# Designing a minibinder against prefoldin subunit beta

The only tyrosine of prefoldin subunit beta from a *Candidatus* Pacearchaeota archaeon lies in a largely hydrophobic hairpin, two strands joined by a short turn. This hairpin and the helices beside it formed the target site for an 85-residue minibinder.

Target sequence: MDAASRQKIQDLQVLEQNLQNLLIQRQNLQADLNETTNALEEVNKTSDTIYKMVGSIMIVVDKKITLDELEEKKKLIELHSNSIAKQESLIESRAKELQQELKELLENKSTSSSK

Starting binder: SDVARLIAALQAARLVPAAGGDPEGIRTKPPPAPVELTLSRARRTIRVRTADGVRDFPLDDLPALLDYLREHARGIPIILEVTDD

In silico complex, binder last:
Amino acid sequence: MDAASRQKIQDLQVLEQNLQNLLIQRQNLQADLNETTNALEEVNKTSDTIYKMVGSIMIVVDKKITLDELEEKKKLIELHSNSIAKQESLIESRAKELQQELKELLENKSTSSSK
Amino acid sequence: SDVARLIAALQAARLVPAAGGDPEGIRTKPPPAPVELTLSRARRTIRVRTADGVRDFPLDDLPALLDYLREHARGIPIILEVTDD
Repeated sequence: MDAASRQKIQDLQVLEQNLQNLLIQRQNLQADLNETTNALEEVNKTSDTIYKMVGSIMIVVDKKITLDELEEKKKLIELHSNSIAKQESLIESRAKELQQELKELLENKSTSSSK
Repeated sequence: SDVARLIAALQAARLVPAAGGDPEGIRTKPPPAPVELTLSRARRTIRVRTADGVRDFPLDDLPALLDYLREHARGIPIILEVTDD
């Protein structure tokens, strides 16, 4: 295997690691989004006192302020998720290019060897 | 902050569990029969409401508060309200 092919394989391995890191981030963002959405639904449904867990203590909090904070948190999570999706698309496009370049290198080497 | 100091003191005294994983954070149902603490930031006092009565403690004397809670509120869930009054 020549040096050009070895470099492209190494570059692909780096891209795959980056995609795995982004997948983990996306999974965490989805969990955060689910939790935030559930909290919004619960707070919207109740007319009673609302509490926030801080250090295993329940703290009384204001409904309007809490809804505003949860909506802002939801918006930030959605923006971050969109950024991750864009990063994933860019890395996938670059990986596809490297795979095609590697395939062409191996085909050229194979045709030269047939002689 | 005064709230963070109070929470840390309650945790160090093992009057509440140490924070575990990442719980949801928002609740719409109180625990049954809780001990109610009211922290007045302006007066820097903590009012403790238990089944045995109501008592006030200065924020500067957290050990007195903790001793009272150990005797009257062991194992009972705590609700905290913070006021500016």

All structures and binding effects described here were inferred by computation, and none was observed experimentally.

The starting binder gripped both sides of the hairpin. Gly25 and Arg27, in a long loop, paired their backbones with target Met53 and Tyr51, while Ile78 and Leu80, in the fourth strand, paired with target Met58 and Val60. The binder's first helix lay against the turn.

Each trial altered the best design so far and was compared with it. Changed residues always belong to the binder, and changes were discarded unless described as kept.

## The hairpin edges and turn

Trial 1 combined Arg27 to Asn, Leu80 to Tyr and Glu81 to Ile, and predicted affinity declined steeply. The original residues had covered target Met53, Met58, Ile59 and Val60. The variant could not be placed reliably on the target, so there were no new contacts to show which change was responsible.

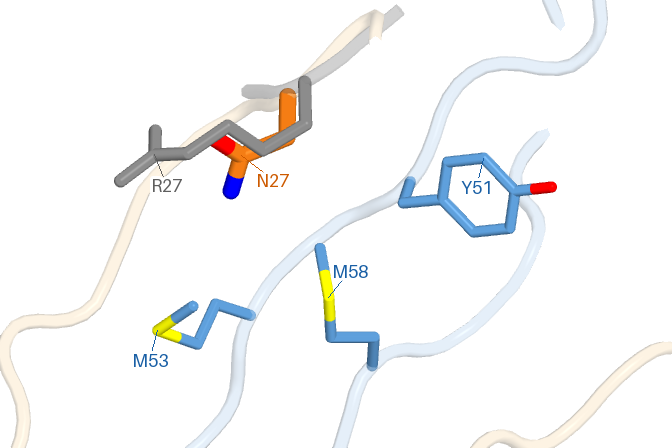
Arg27 to Asn beside target Tyr51, Met53 and Met58, with the old side chain gray, the new one orange and target residues blue, as in all close-ups. Here and below, any dashes link polar atoms that lie close in one sampled model; the text counts only contacts that most of the models share.

Trial 2, Gln11 to Ala, was informative in that it left predicted binding about the same. Gln11, in the first helix, had hydrogen-bonded to the backbone of target Gly55, whereas alanine made no lasting contact. That bond apparently contributed little.

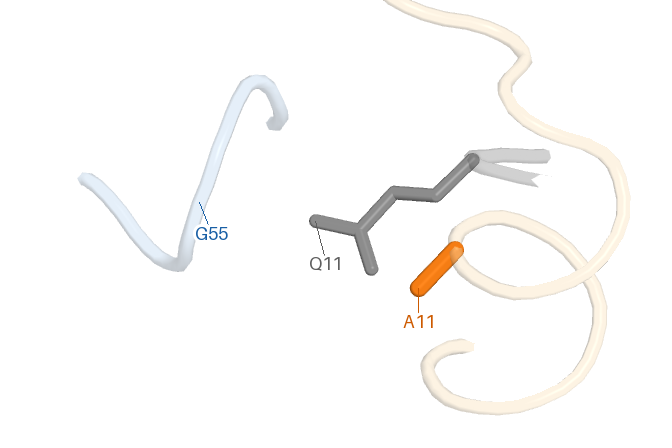
Gln11 to Ala beside target Gly55.

With Val16 to Ile, Arg27 to Leu and Leu80 to Trp in trial 3, the modelled binder appeared to bind far less tightly. Val16 had rested on target Ile57, and the other two residues on the hairpin's strands. Again no dependable complex emerged. Both this variant and the first replaced Arg27 and put a large ring at position 80, but neither separated those effects.

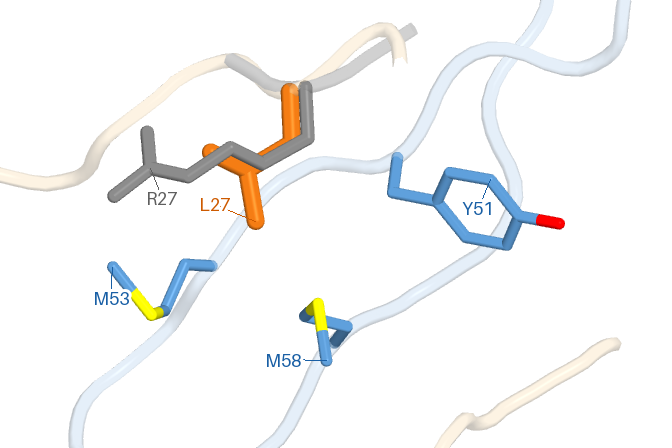
Arg27 to Leu beside target Tyr51, Met53 and Met58.

Trial 4 changed Gln11 to Glu, and predicted affinity improved. Glutamate packed against target Gly55 and Ser56 and hydrogen-bonded to both the backbone and side chain of the serine. A carboxylate accepts hydrogen bonds well, which plausibly suited the turn's amide and hydroxyl groups. Binder Ile7 shifted from target Ile57 to Ile59, and binder Val16 lost its packing on Ile57. Glu11 was kept.

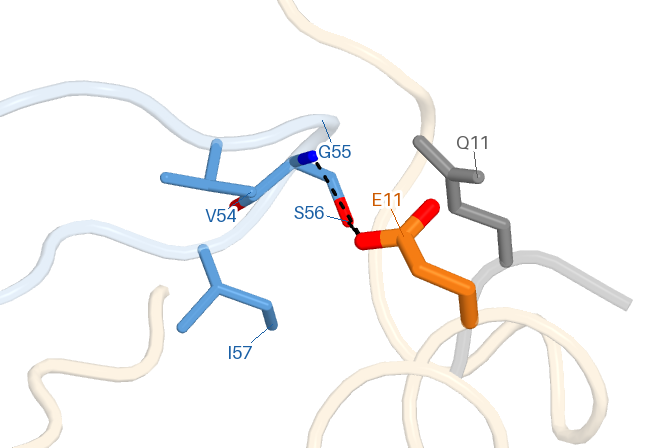
Gln11 to Glu beside target Val54, Gly55, Ser56 and Ile57.

## The long loop and the target helices

Trial 5, Glu24 to Ala, proved to have no appreciable effect on predicted binding. The glutamate had no persistent partner on the target, and alanine only grazed target Lys52 and Met53, so little was lost or gained.

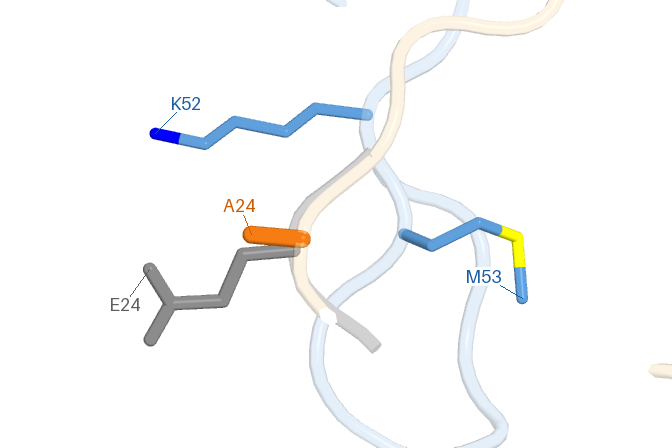
Glu24 to Ala beside target Lys52 and Met53.

With Val16 to Ala and Pro23 to Tyr in trial 6, the binder was predicted to bind more tightly. Position 16 merely brushed target Ser56 before and after. Pro23 had made no stable contact, but tyrosine lay along a target helix, against Glu35, Asn38, Ala39 and Glu42. A broad ring with a polar tip suits such a mixed surface. Binder Glu24 also gained contacts with target Glu35, Thr36 and Leu70, although binder Ile26 left target Lys52. The contacts pointed to tyrosine as the likelier cause, without isolating it. Both changes were kept.

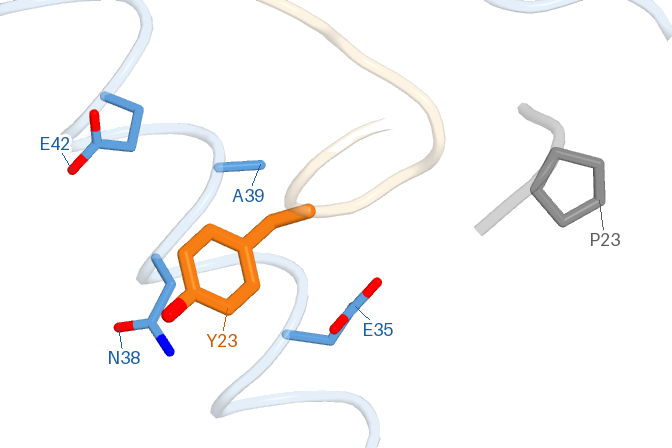
Pro23 to Tyr beside target Glu35, Asn38, Ala39 and Glu42, with the old binder laid onto the new pose.

Trial 7 combined Glu24 to Ala, Pro30 to Arg and Leu80 to Ile, and predicted affinity rose. Ala24 retained packing and a backbone hydrogen bond with target Glu35, but gave up the glutamate's other contacts, including a salt bridge to target Lys73. Arg30 rested on target Tyr51, as proline had. Ile80 preserved the strand pairing and added packing on target Ile57, and its branched side chain is well suited to a strand. Binder Ile7 and Asp22 also reached target Val54 and Met53, respectively. Better coverage of the hairpin may have outweighed the lost salt bridge, though no single change could be credited. All three were kept.

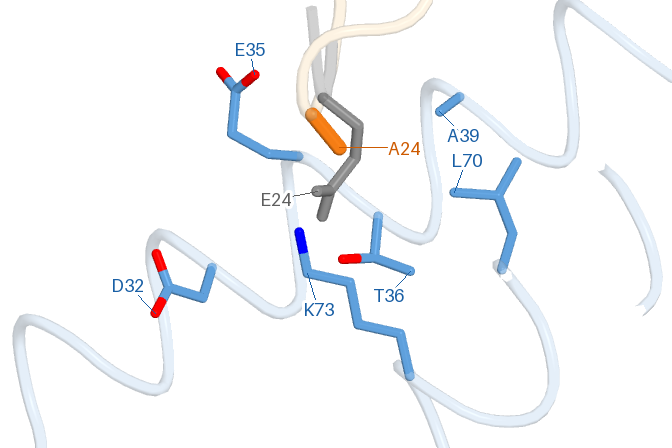
Glu24 to Ala beside target Asp32, Glu35, Thr36, Ala39, Leu70 and Lys73.

Trial 8 tested Ala24 to Tyr, Ile46 to Leu and Ile80 to Leu, a combination that impaired predicted binding. Tyr24 reached further than alanine, hydrogen-bonding to target Asp32 and Thr36, while position 46 stayed out of the interface. Leu80 packed on target Ile59 instead of Ile57, and binder Glu11 also lost Ile57. The added helix contacts seemingly did not compensate for losses on the hairpin.

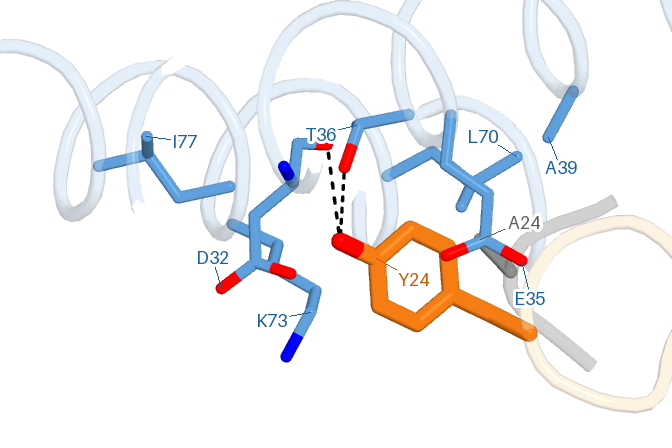
Ala24 to Tyr beside target Asp32, Glu35, Thr36, Ala39, Leu70, Lys73 and Ile77.

## The paired strands and their neighbours

With Val3 to Ile, Arg27 to Trp and Ile78 to Met in trial 9, modelled binding was much weaker. Ile3 made fuller contact with target Ile59, and Trp27 reproduced the arginine's contacts. Met78 remained paired with the hairpin but no longer packed on target Ile57. Binder Asp22 and Ala24 also lost their hold on target Met53 and Glu35, suggesting a disturbed loop.

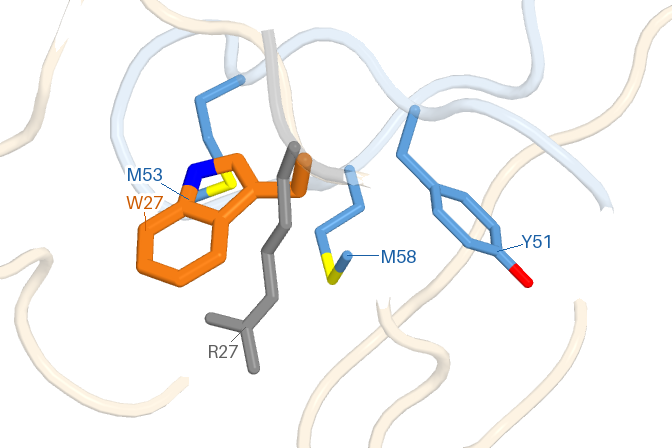
Arg27 to Trp beside target Tyr51, Met53 and Met58.

Trial 10 paired Thr28 to Ile with Ile79 to Leu, and predicted affinity fell sharply. Thr28 had nestled among target Glu42, Val43, Thr46 and Ile50, and Ile79 against target Tyr51 and Met58. The variant had no reliable bound structure. One of these sites may demand a precise shape, but the cause remained unresolved.

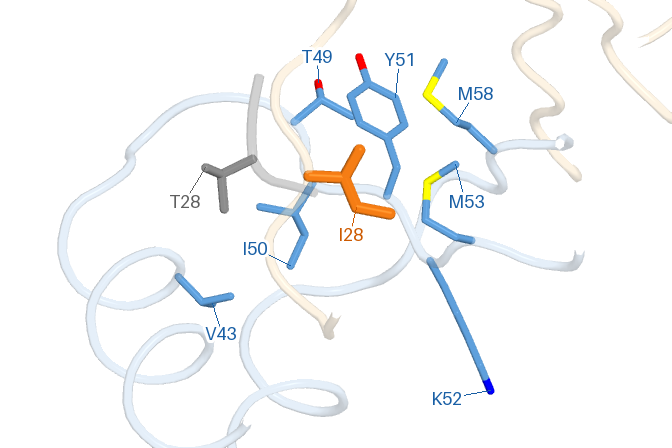
Thr28 to Ile beside target Val43, Thr49, Ile50, Tyr51, Lys52, Met53 and Met58, with the variant laid onto the earlier design's pose.

Trial 11, Glu11 to Asn with Ile80 to Glu, turned out to impair predicted binding severely. The shorter asparagine still hydrogen-bonded to the turn but no longer packed against it. Glu80 touched target Val60, yet lost the backbone pairing and the contact with target Ile57. A charge was probably ill suited to this hydrophobic strand, although the two changes were not separated.

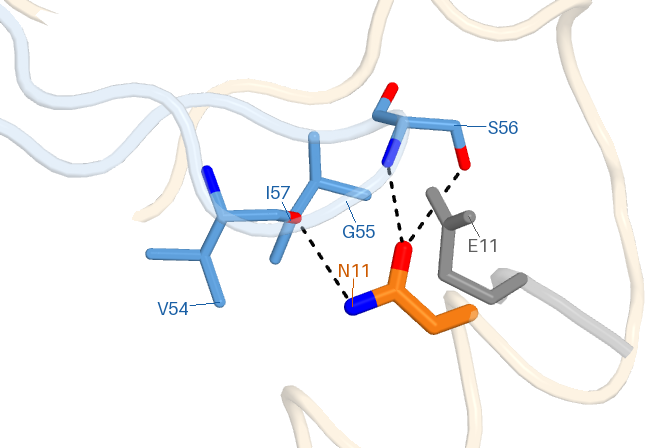
Glu11 to Asn beside target Val54, Gly55, Ser56 and Ile57.

## The loop surface and the tip of the hairpin

With Ala24 to Tyr and Lys29 to Ala in trial 12, the binder was expected to bind far less tightly. Tyr24 traded the contacts with target Glu35 for packing on target Lys73, while position 29 remained marginal. Binder Asp22 and Ile26 lost target Met53 and Thr66, respectively, so the loop may have been seated less well.

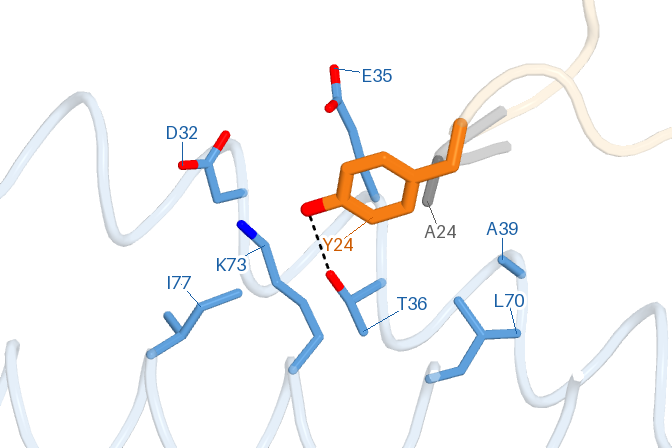
Ala24 to Tyr beside target Asp32, Glu35, Thr36, Ala39, Leu70, Lys73 and Ile77.

Trial 13 combined Glu11 to Ile, Tyr23 to Phe and Ile78 to Val, and computed affinity declined markedly. Ile11 touched target Ile57 but could not hydrogen-bond through its side chain. Phe23 left the target helix and only skimmed target Met53, while Val78 preserved the isoleucine's contacts. The binder's first helix also shifted, bringing its Arg5 near the like-charged target Lys52. Losing polar groups at positions 11 and 23 may have contributed to this rearrangement.

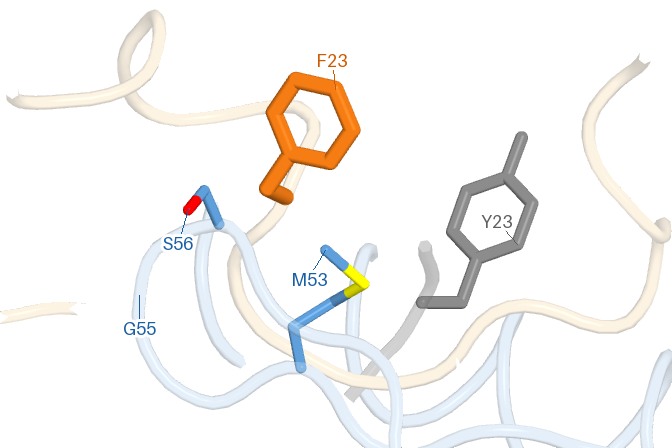
Tyr23 to Phe beside target Met53, Gly55 and Ser56, with the old binder laid onto the new pose.

Trial 14, Lys29 to Met, was of interest because it weakened predicted binding. Both side chains made only glancing contact with target Tyr51, so the contacts did not explain the result.

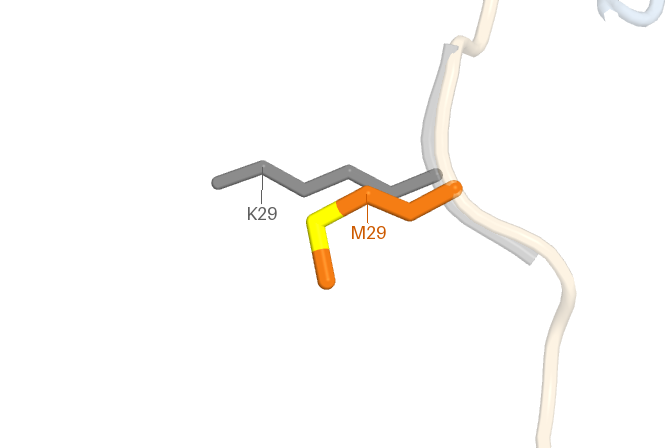
Lys29 to Met, with no target residue close enough to be drawn.

With Ala16 to Phe in trial 15, the modelled binder appeared to bind much less tightly. Alanine had by now settled against target Ser56. Phenylalanine only grazed Ser56 and its neighbour Ile57, and binder Glu11 lost its packing on the serine. The ring was probably too bulky for the space beside the turn.

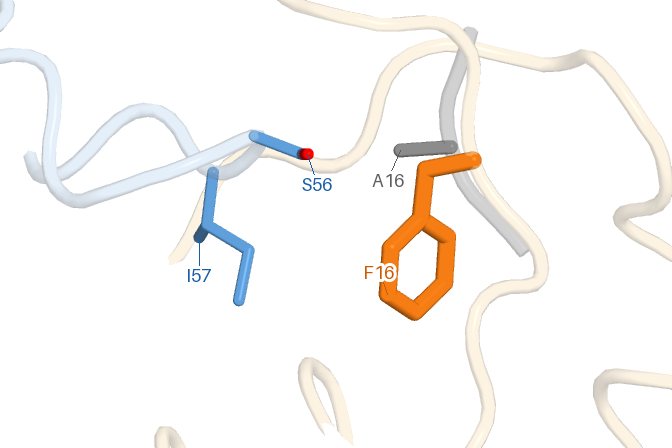
Ala16 to Phe beside target Ser56 and Ile57.

## The hydrophobic faces of the hairpin

Trial 16 paired Ile7 to Asp with Ile78 to Phe, and predicted affinity dropped steeply. Asp7 exchanged packing on target Val54 and Ile59 for a hydrogen bond to the backbone of target Ser56. Phe78 stayed paired with the hairpin but lost target Ile57, as did binder Leu10 and Glu11. Together, the changes appeared to dismantle the hydrophobic cluster around the turn.

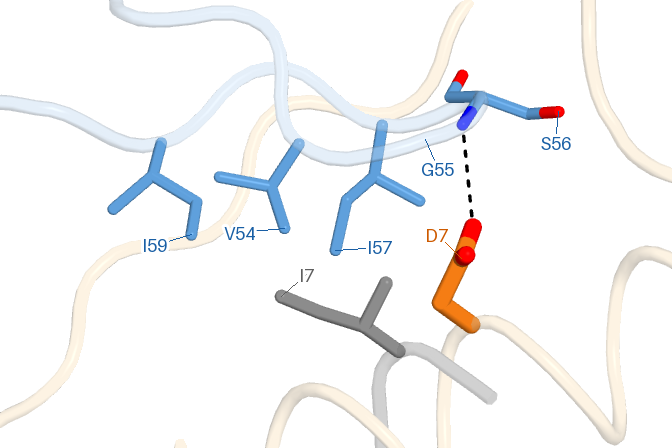
Ile7 to Asp beside target Val54, Gly55, Ser56, Ile57 and Ile59.

Trial 17 examined Glu11 to Arg, Arg27 to Met and Ile80 to Ala, which together greatly impaired predicted binding. Arg11 packed on target Val54 without the glutamate's hydrogen bonds. Met27 retained the arginine's contacts and added packing on target Tyr51, while Ala80 stayed paired but no longer reached target Ile57. Intact backbone pairing was apparently insufficient without the surrounding side-chain contacts.

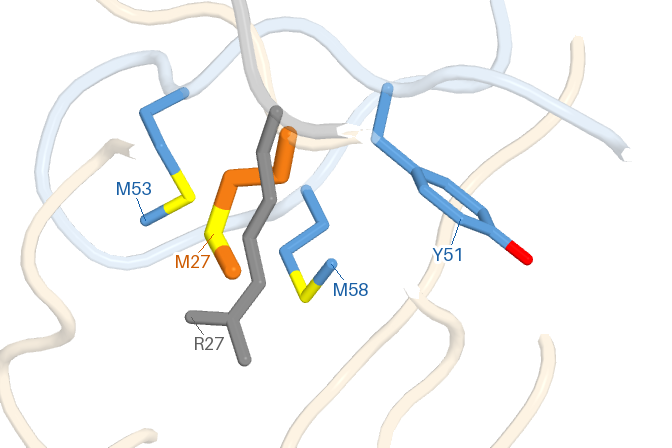
Arg27 to Met beside target Tyr51, Met53 and Met58.

With Tyr23 to Asn, Gly25 to Val and Ile78 to Phe in trial 18, predicted binding was far weaker. The original residues had engaged the target helix and both hairpin edges, and the variant yielded no trustworthy complex. Valine may have restricted a backbone shape open to glycine, but any of the changes could have contributed.

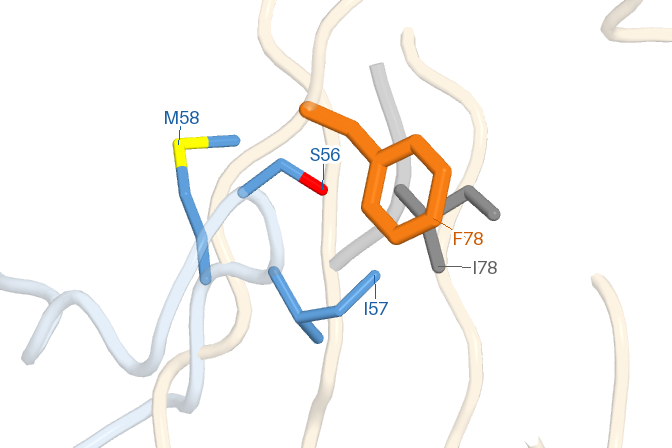
Ile78 to Phe beside target Ser56, Ile57 and Met58, with the variant laid onto the earlier design's pose.

## What the target wants from a binder

The best design overall came from trial 7 and carried Glu11, Ala16, Tyr23, Ala24, Arg30 and Ile80. Its interface was modelled with confidence, and it was predicted to bind far better than the starting design.

Final binder: SDVARLIAALEAARLAPAAGGDYAGIRTKRPPAPVELTLSRARRTIRVRTADGVRDFPLDDLPALLDYLREHARGIPIIIEVTDD

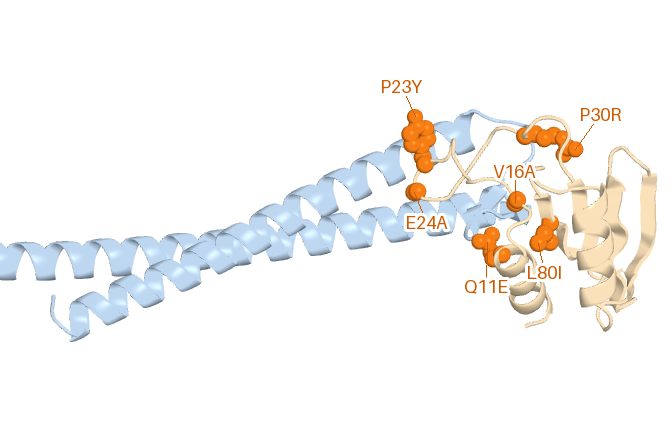
The whole final complex, with the target pale blue, the binder pale orange and side chains that differ from the start as orange spheres.

The predictions favored backbone pairing along both hairpin edges, through binder Gly25 and Arg27 on one side and Ile78 and Ile80 on the other. They also favored aliphatic side chains at binder positions 7, 10, 78 and 80, covering target Val54, Ile57 and Ile59. At the turn, the preferred arrangement was glutamate at binder position 11, hydrogen-bonded to target Ser56, with a small residue at 16. Against the target helix, it was tyrosine at 23 followed by alanine, with Thr28 nearby.

The clearest changes to avoid, each tested alone, were phenylalanine at 16 and methionine at 29. Combined changes argued more tentatively against acidic residues at 7 or 80, aromatic rings at 24, 78 or 80, and replacement of Arg27. Extra contacts on the helices did not appear to repay a looser predicted grip on the hairpin.